Biochemist: A glutamate sits on a loop just ahead of an exposed strand in our target, a lipoyl-binding domain-containing protein from Pirellulaceae.

The target sequence is: MPHVPLLLADLDLGDIPVLACSWLADQGSRVVEGDRLLEVVAGEVSVDLAAPASGRLVQRCVGPEEPLAIGQVLAVILTGDELS

The starting minibinder, of 80 residues, is: MSELEKDFSILLREILKVFRSSKDKKEMIKEIRRLIKEFNEKYGANIRLLYDPKENFYIRFRIDENGKEIMDELIRLIKQ

Computed backbone of the complex, before any changes:
Amino acid sequence: MPHVPLLLADLDLGDIPVLACSWLADQGSRVVEGDRLLEVVAGEVSVDLAAPASGRLVQRCVGPEEPLAIGQVLAVILTGDELS
Amino acid sequence: MSELEKDFSILLREILKVFRSSKDKKEMIKEIRRLIKEFNEKYGANIRLLYDPKENFYIRFRIDENGKEIMDELIRLIKQ
């Protein structure tokens, strides 16, 4: 319950491979739901993926240029340990 | 004004026309991707359509060399 994963949703961009590009937050940092965490790219489109919950970004699971699959865990947020 | 700068201005205007006139997000994205691809191929550029979780749309003009960012410009697309 206190851990919320960021999963790669279907971005509906066809068969173009989706790659991790840039992390927009540091591992261990506090984030707010909706903060931009990871830029992914598919050809001429990039999408900033958002924090699924407020908390601490405890795990960044992928590296730059890594090919990604739908449903893959990209990050883990520890909730319930917010600004306490 | 260089040919690239003129064509970039034209690209932005065409993208904005598509963004404002499209009724379907998938078709909008598809057409904008086509316009950007043609520009990138012509100039060796790395322009991208970016959208964020709130579905705000941007044009990102980014130049990297050897994994190091050299230029990063971001232009937000606005209805009306």

How do they meet?

Structural biologist: The binder's first strand pairs with the target's backbone from that glutamate, E44, through S46 to D48, and its second helix lies alongside. Every structure and outcome here is computed, not measured in an assay. Each round edits the best binder so far, which I call the parent.

Biochemist: What does Y51I do, on the binder's strand?

Structural biologist: It is computed to be strongly favorable and enters the parent. Both residues make backbone hydrogen bonds with the target's S46 and D48, but tyrosine rests against target V47, whereas isoleucine meets V45. A beta-branched side chain suits a strand, and probably fits this valine patch more snugly.

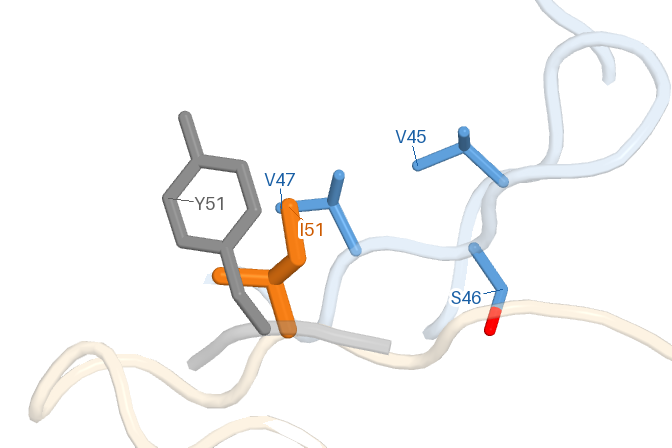
Y51I is shown near target V45, S46 and V47, with the old side chain gray, the new one orange and target residues blue. The close-ups each come from a single predicted structure, whose polar contacts are dashed; only those that persist from model to model count as bonds in the text.

Biochemist: What about R33Q and K37F on the helix, with R48V on the strand?

Structural biologist: Together they are computed to be strongly unfavorable. In the parent, R33 touches target V45, K37 touches E44, and R48 lies against V41 and E44 while hydrogen bonding to the G43 backbone. The variant cannot be placed reliably. Removing three positive charges near a glutamate may hurt, but no single edit can be blamed.

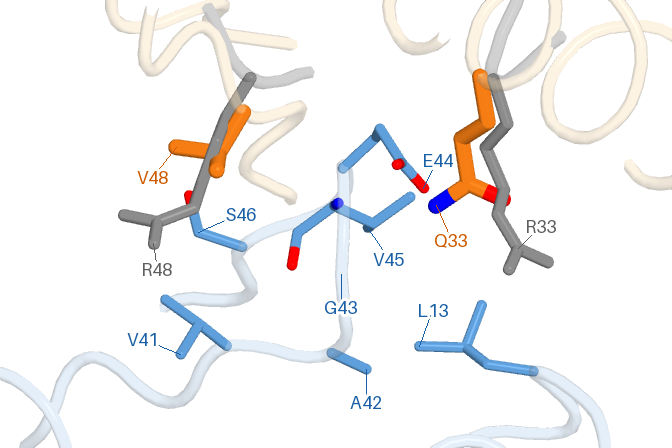
R33Q and R48V are laid onto the parent's pose near target V41, G43, E44 and V45.

Biochemist: And L49N, on the strand?

Structural biologist: That is computed to be strongly unfavorable. The parent's L49 pairs its backbone with target E44 and S46, and with asparagine no dependable complex emerges. Asparagine is polar and a poor strand former, so it may unsettle the segment presenting those bonds.

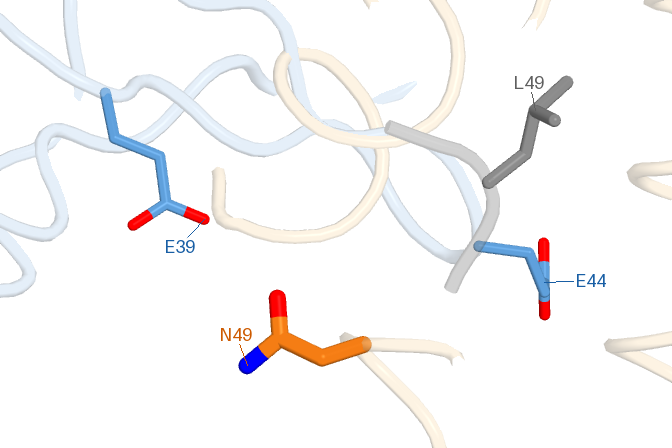
L49N is laid onto the parent's pose beside target E39 and E44.

Biochemist: How does R48Y fare?

Structural biologist: Tyrosine is computed to be highly unfavorable. Arginine's contacts with target V41, G43 and E44 give way to an uncertain placement. Perhaps a rigid ring cannot follow this loop as a flexible chain can.

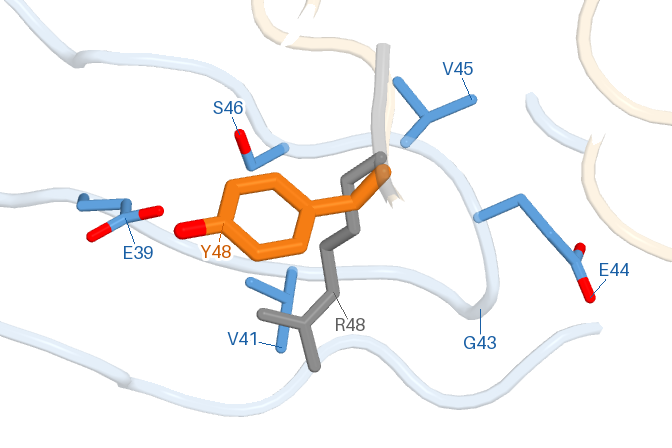
R48Y is overlaid on the parent's pose near target V41, G43 and E44.

Biochemist: What comes of L50V, further along the strand?

Structural biologist: It is computed to be neutral, so the parent stays. Leucine rests on target S46, which valine only grazes. Elsewhere, binder L49 gains contact with target V45, while binder R60 loses a salt bridge to target E39, changes that may offset each other.

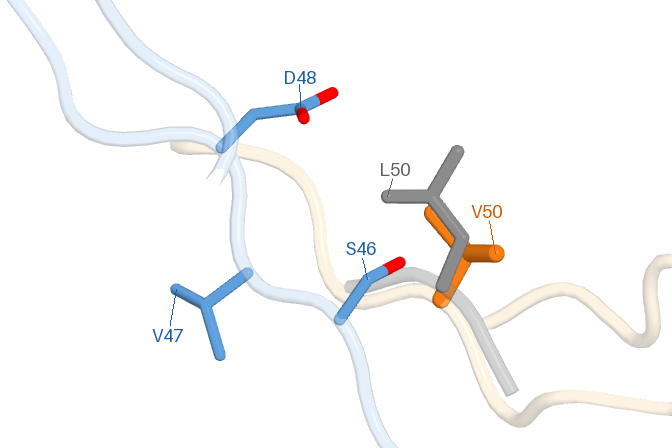
L50V is shown beside target S46, V47 and D48.

Biochemist: And R48M?

Structural biologist: Methionine is computed to be favorable and is carried forward. It gives up arginine's contact with target V41 and the hydrogen bond to G43, lying instead along E44, V45 and S46. So a positive charge is not required here. I infer that a flexible, unbranched chain fits, and that a nonpolar one settles better against the target's strand.

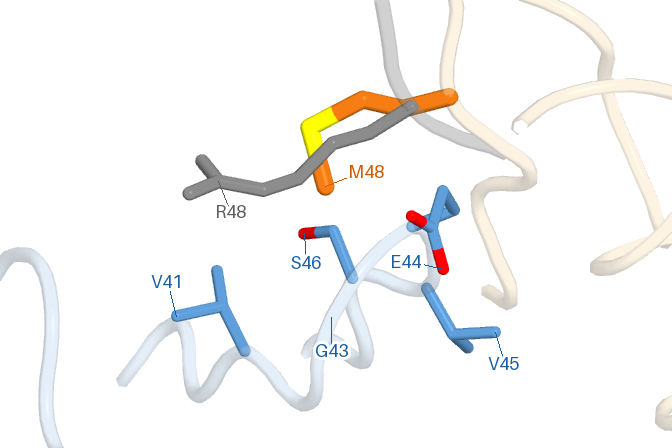
R48M is shown with target V41, G43, E44, V45 and S46.

Biochemist: What happens with K25D on the helix, I51M on the strand and P53Y in the following loop?

Structural biologist: The set is computed to be strongly unfavorable. The parent's K25 has no stable partner, but I51 covers target V45 and V47, and P53 sits against R36, D48 and A50. The variant has no trustworthy placement. Two packing positions change while a negative charge is added against an acidic target, and these effects cannot be separated.

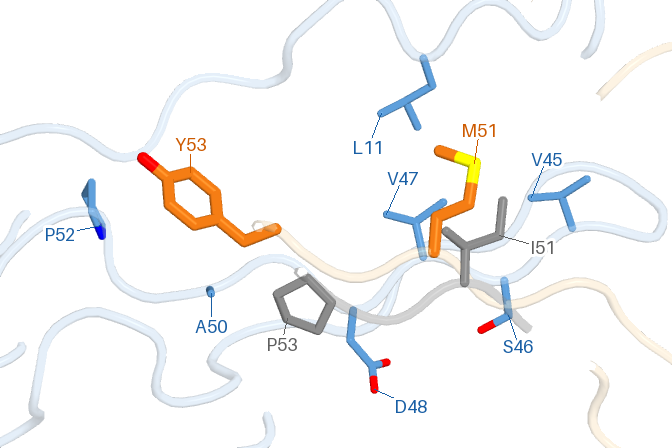
I51M and P53Y are shown near target V45, V47, D48 and A50.

Biochemist: What about I36L, on the helix?

Structural biologist: It is computed to be neutral and is not kept. Either isomer leans on target E44, so this contact seems indifferent to where the chain branches.

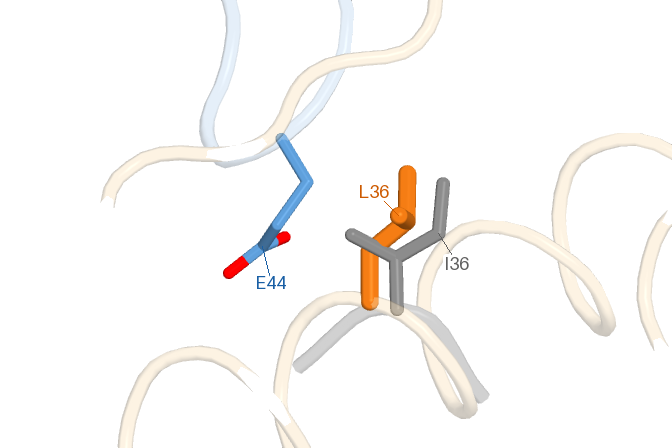
I36L is shown against target E44.

Biochemist: And R33A, a turn away?

Structural biologist: This edit is computed to be favorable and joins the parent. Arginine touches target I16 and V45 and forms a salt bridge with E44, while alanine hardly reaches E44 or V45. The contacts do not explain the gain. Alanine's taste for helices, or relief of crowding, might contribute.

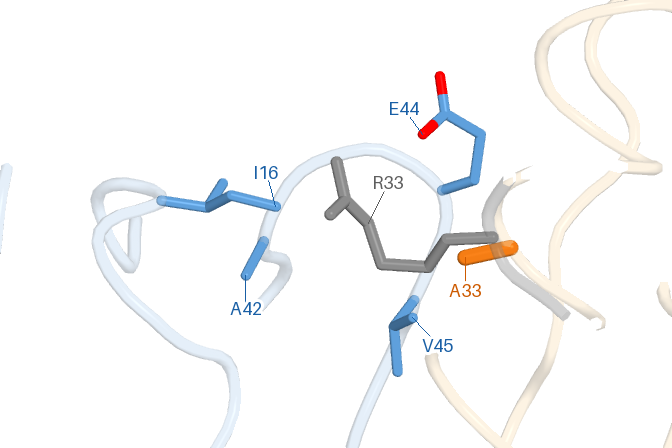
R33A is shown near target I16, E44 and V45.

Biochemist: How does L50V do on this parent?

Structural biologist: Again it is computed to be neutral, and leucine stays. Both side chains only brush target S46 and D48, apparently leaving little to gain or lose.

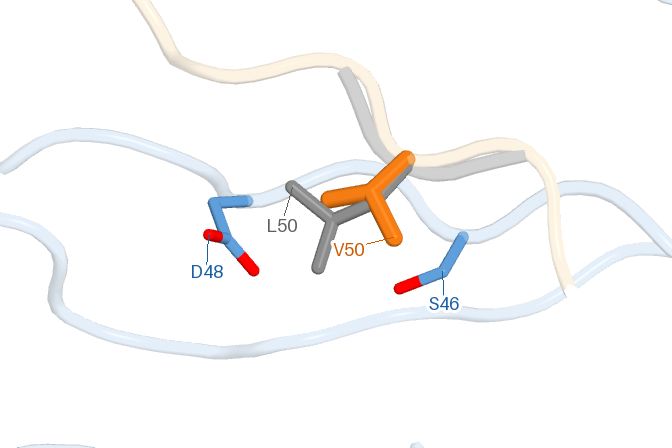
L50V is shown with target S46 and D48.

Biochemist: What does I51F do?

Structural biologist: Phenylalanine is computed to be strongly unfavorable. Isoleucine covers target V45 and V47 while its backbone pairs with S46 and D48, but the variant finds no convincing position. As with the original tyrosine, a ring seems to suit this patch less well. Tyrosine does allow a modelled complex in the starting design, though, so bulk may not be the whole explanation.

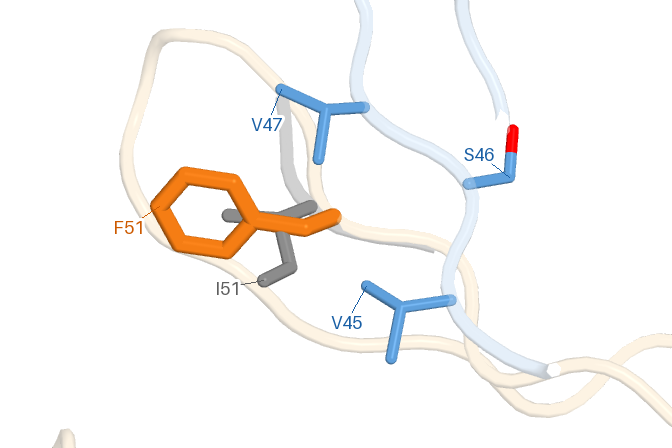
I51F is shown beside target V45, S46 and V47.

Biochemist: And P53A, in the loop?

Structural biologist: It is computed to be unfavorable. Proline nestles against target R36, D48 and A50, whereas alanine merely skims those residues and G34. The ring probably supplies both contact surface and stiffness where the strand ends.

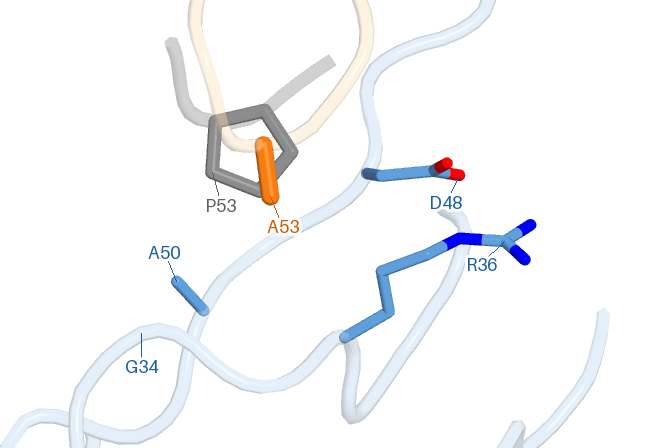
P53A is shown near target G34, R36, D48 and A50.

Biochemist: What about K26R, on the helix?

Structural biologist: The swap is computed to be neutral and is not adopted. Lysine already touches target D12, and arginine adds a salt bridge to it. Exposed ion pairs compete with water, which may be why this one brings no clear benefit.

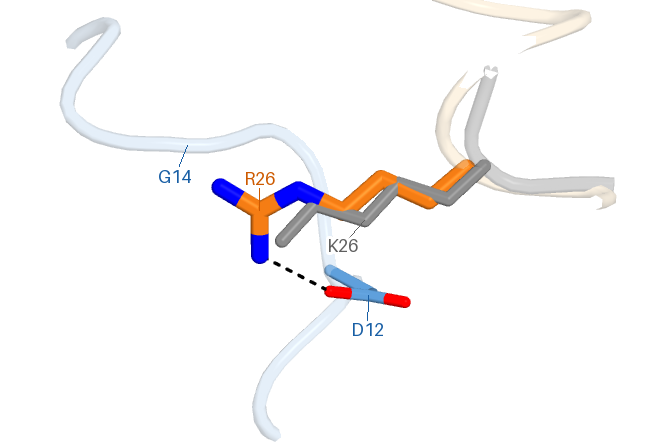
K26R is shown with target D12 and G14.

Biochemist: And L50M?

Structural biologist: Methionine is computed to be neutral, leaving the parent unchanged. Like leucine, it scarcely meets target S46 and D48, which suggests a side chain at the margin of the interface.

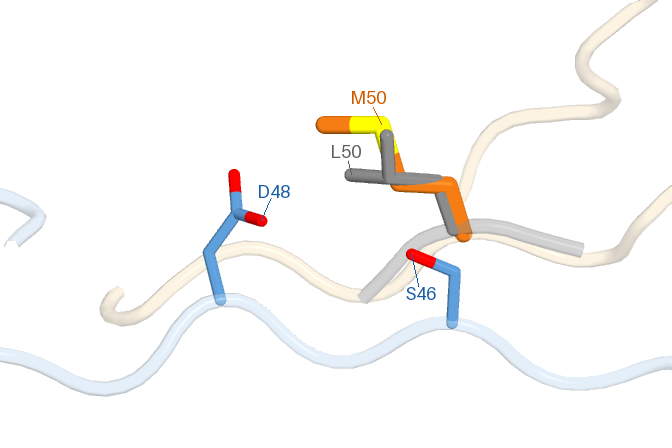
L50M is shown beside target S46 and D48.

Biochemist: What does L49N do on the current parent?

Structural biologist: Once more it is computed to be strongly unfavorable. Leucine's backbone bonds to target E44 and S46, and the asparagine variant cannot be positioned with confidence. The intervening gains do not compensate, consistent with leucine supporting the strand itself.

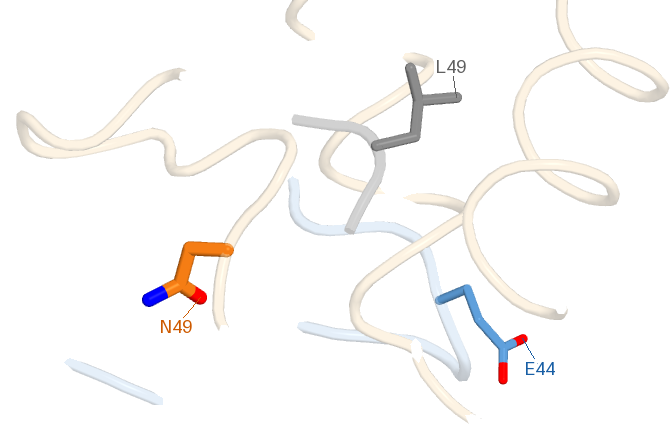
L49N is laid onto the parent's pose near target E44.

Biochemist: How about K25R and K26R on the helix, with I47V on the strand?

Structural biologist: The combination is computed to be favorable, and all three enter the parent. Where K25 has no lasting contact, R25 hydrogen bonds to the backbone of target L11, and R26 adds a salt bridge to D12. I47 grazes target E44, while V47 has no regular partner. Binder I29 also gains contact with target L13, and binder L49 with V45. Since K26R alone is neutral, the gain probably involves one or both of the other edits, perhaps by seating the helix more closely.

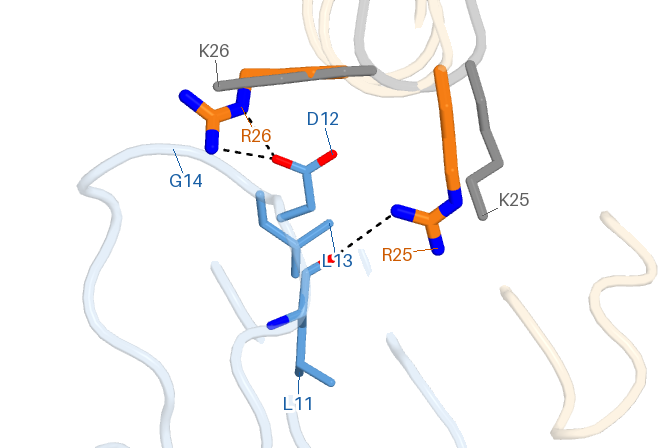
K25R and K26R are shown near target L11, D12, L13 and G14.

Biochemist: And P53A in this setting?

Structural biologist: It is again computed to be unfavorable. Of proline's contacts with target R36, D48 and A50, alanine keeps only A50, so lost packing is a plausible cause.

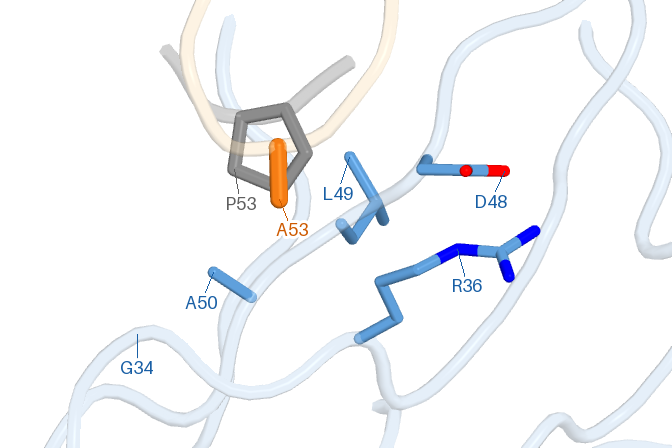
P53A is shown with target R36, D48 and A50.

Biochemist: What does I51L do?

Structural biologist: Leucine is computed to be unfavorable. It keeps the backbone bonds to target S46 and D48 and the contact with V47, but loses V45, as do binder I29 and L49. The two isomers are the same size, so shape appears to be what matters.

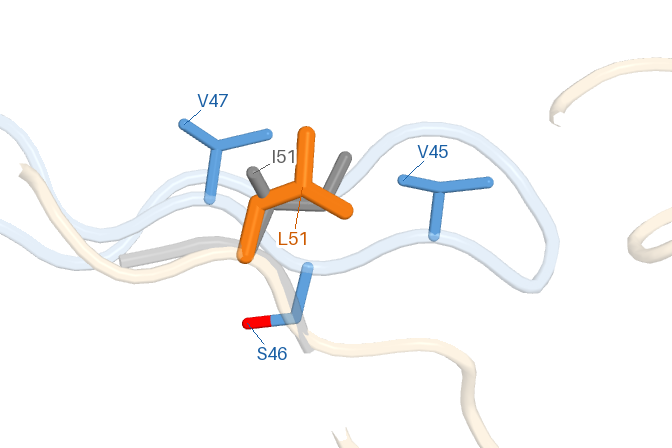
I51L is shown beside target V45, S46 and V47.

Biochemist: Which design comes out best overall?

Structural biologist: The one carrying K25R, K26R, R33A, I47V, R48M and Y51I. It is computed to be far more favorable than the start, with a confidently predicted interface.

Its sequence is: MSELEKDFSILLREILKVFRSSKDRREMIKEIARLIKEFNEKYGANVMLLIDPKENFYIRFRIDENGKEIMDELIRLIKQ

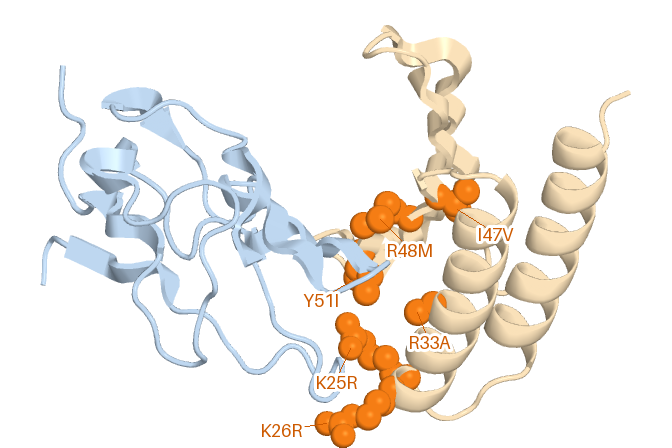
The whole final complex is shown with the target pale blue, the binder pale orange and side chains that differ from the start as orange spheres.

Biochemist: So what does this target want from a binder?

Structural biologist: The predictions favor a strand whose positions 49 and 51 pair with the backbone of target E44, S46 and D48, with nonpolar side chains gathered around target V45. On the binder, that means flexible methionine at 48, leucine at 49 and beta-branched isoleucine at 51, followed by proline at 53 against target R36, D48 and A50.

On the helix, they favor a small alanine at 33, while I29 meets target L13 and V45, and I36 and K37 rest on E44. Arginines at 25 and 26 reach target L11 and D12, though their benefit appears only in a group with I47V. Binder position 50 accepts leucine, valine or methionine, and 36 accepts leucine too.

The predictions argue against aromatic rings at 48 and 51, leucine at 51, asparagine at 49 and alanine at 53. Overall, they reward a close fit along the paired strands more consistently than an extra salt bridge.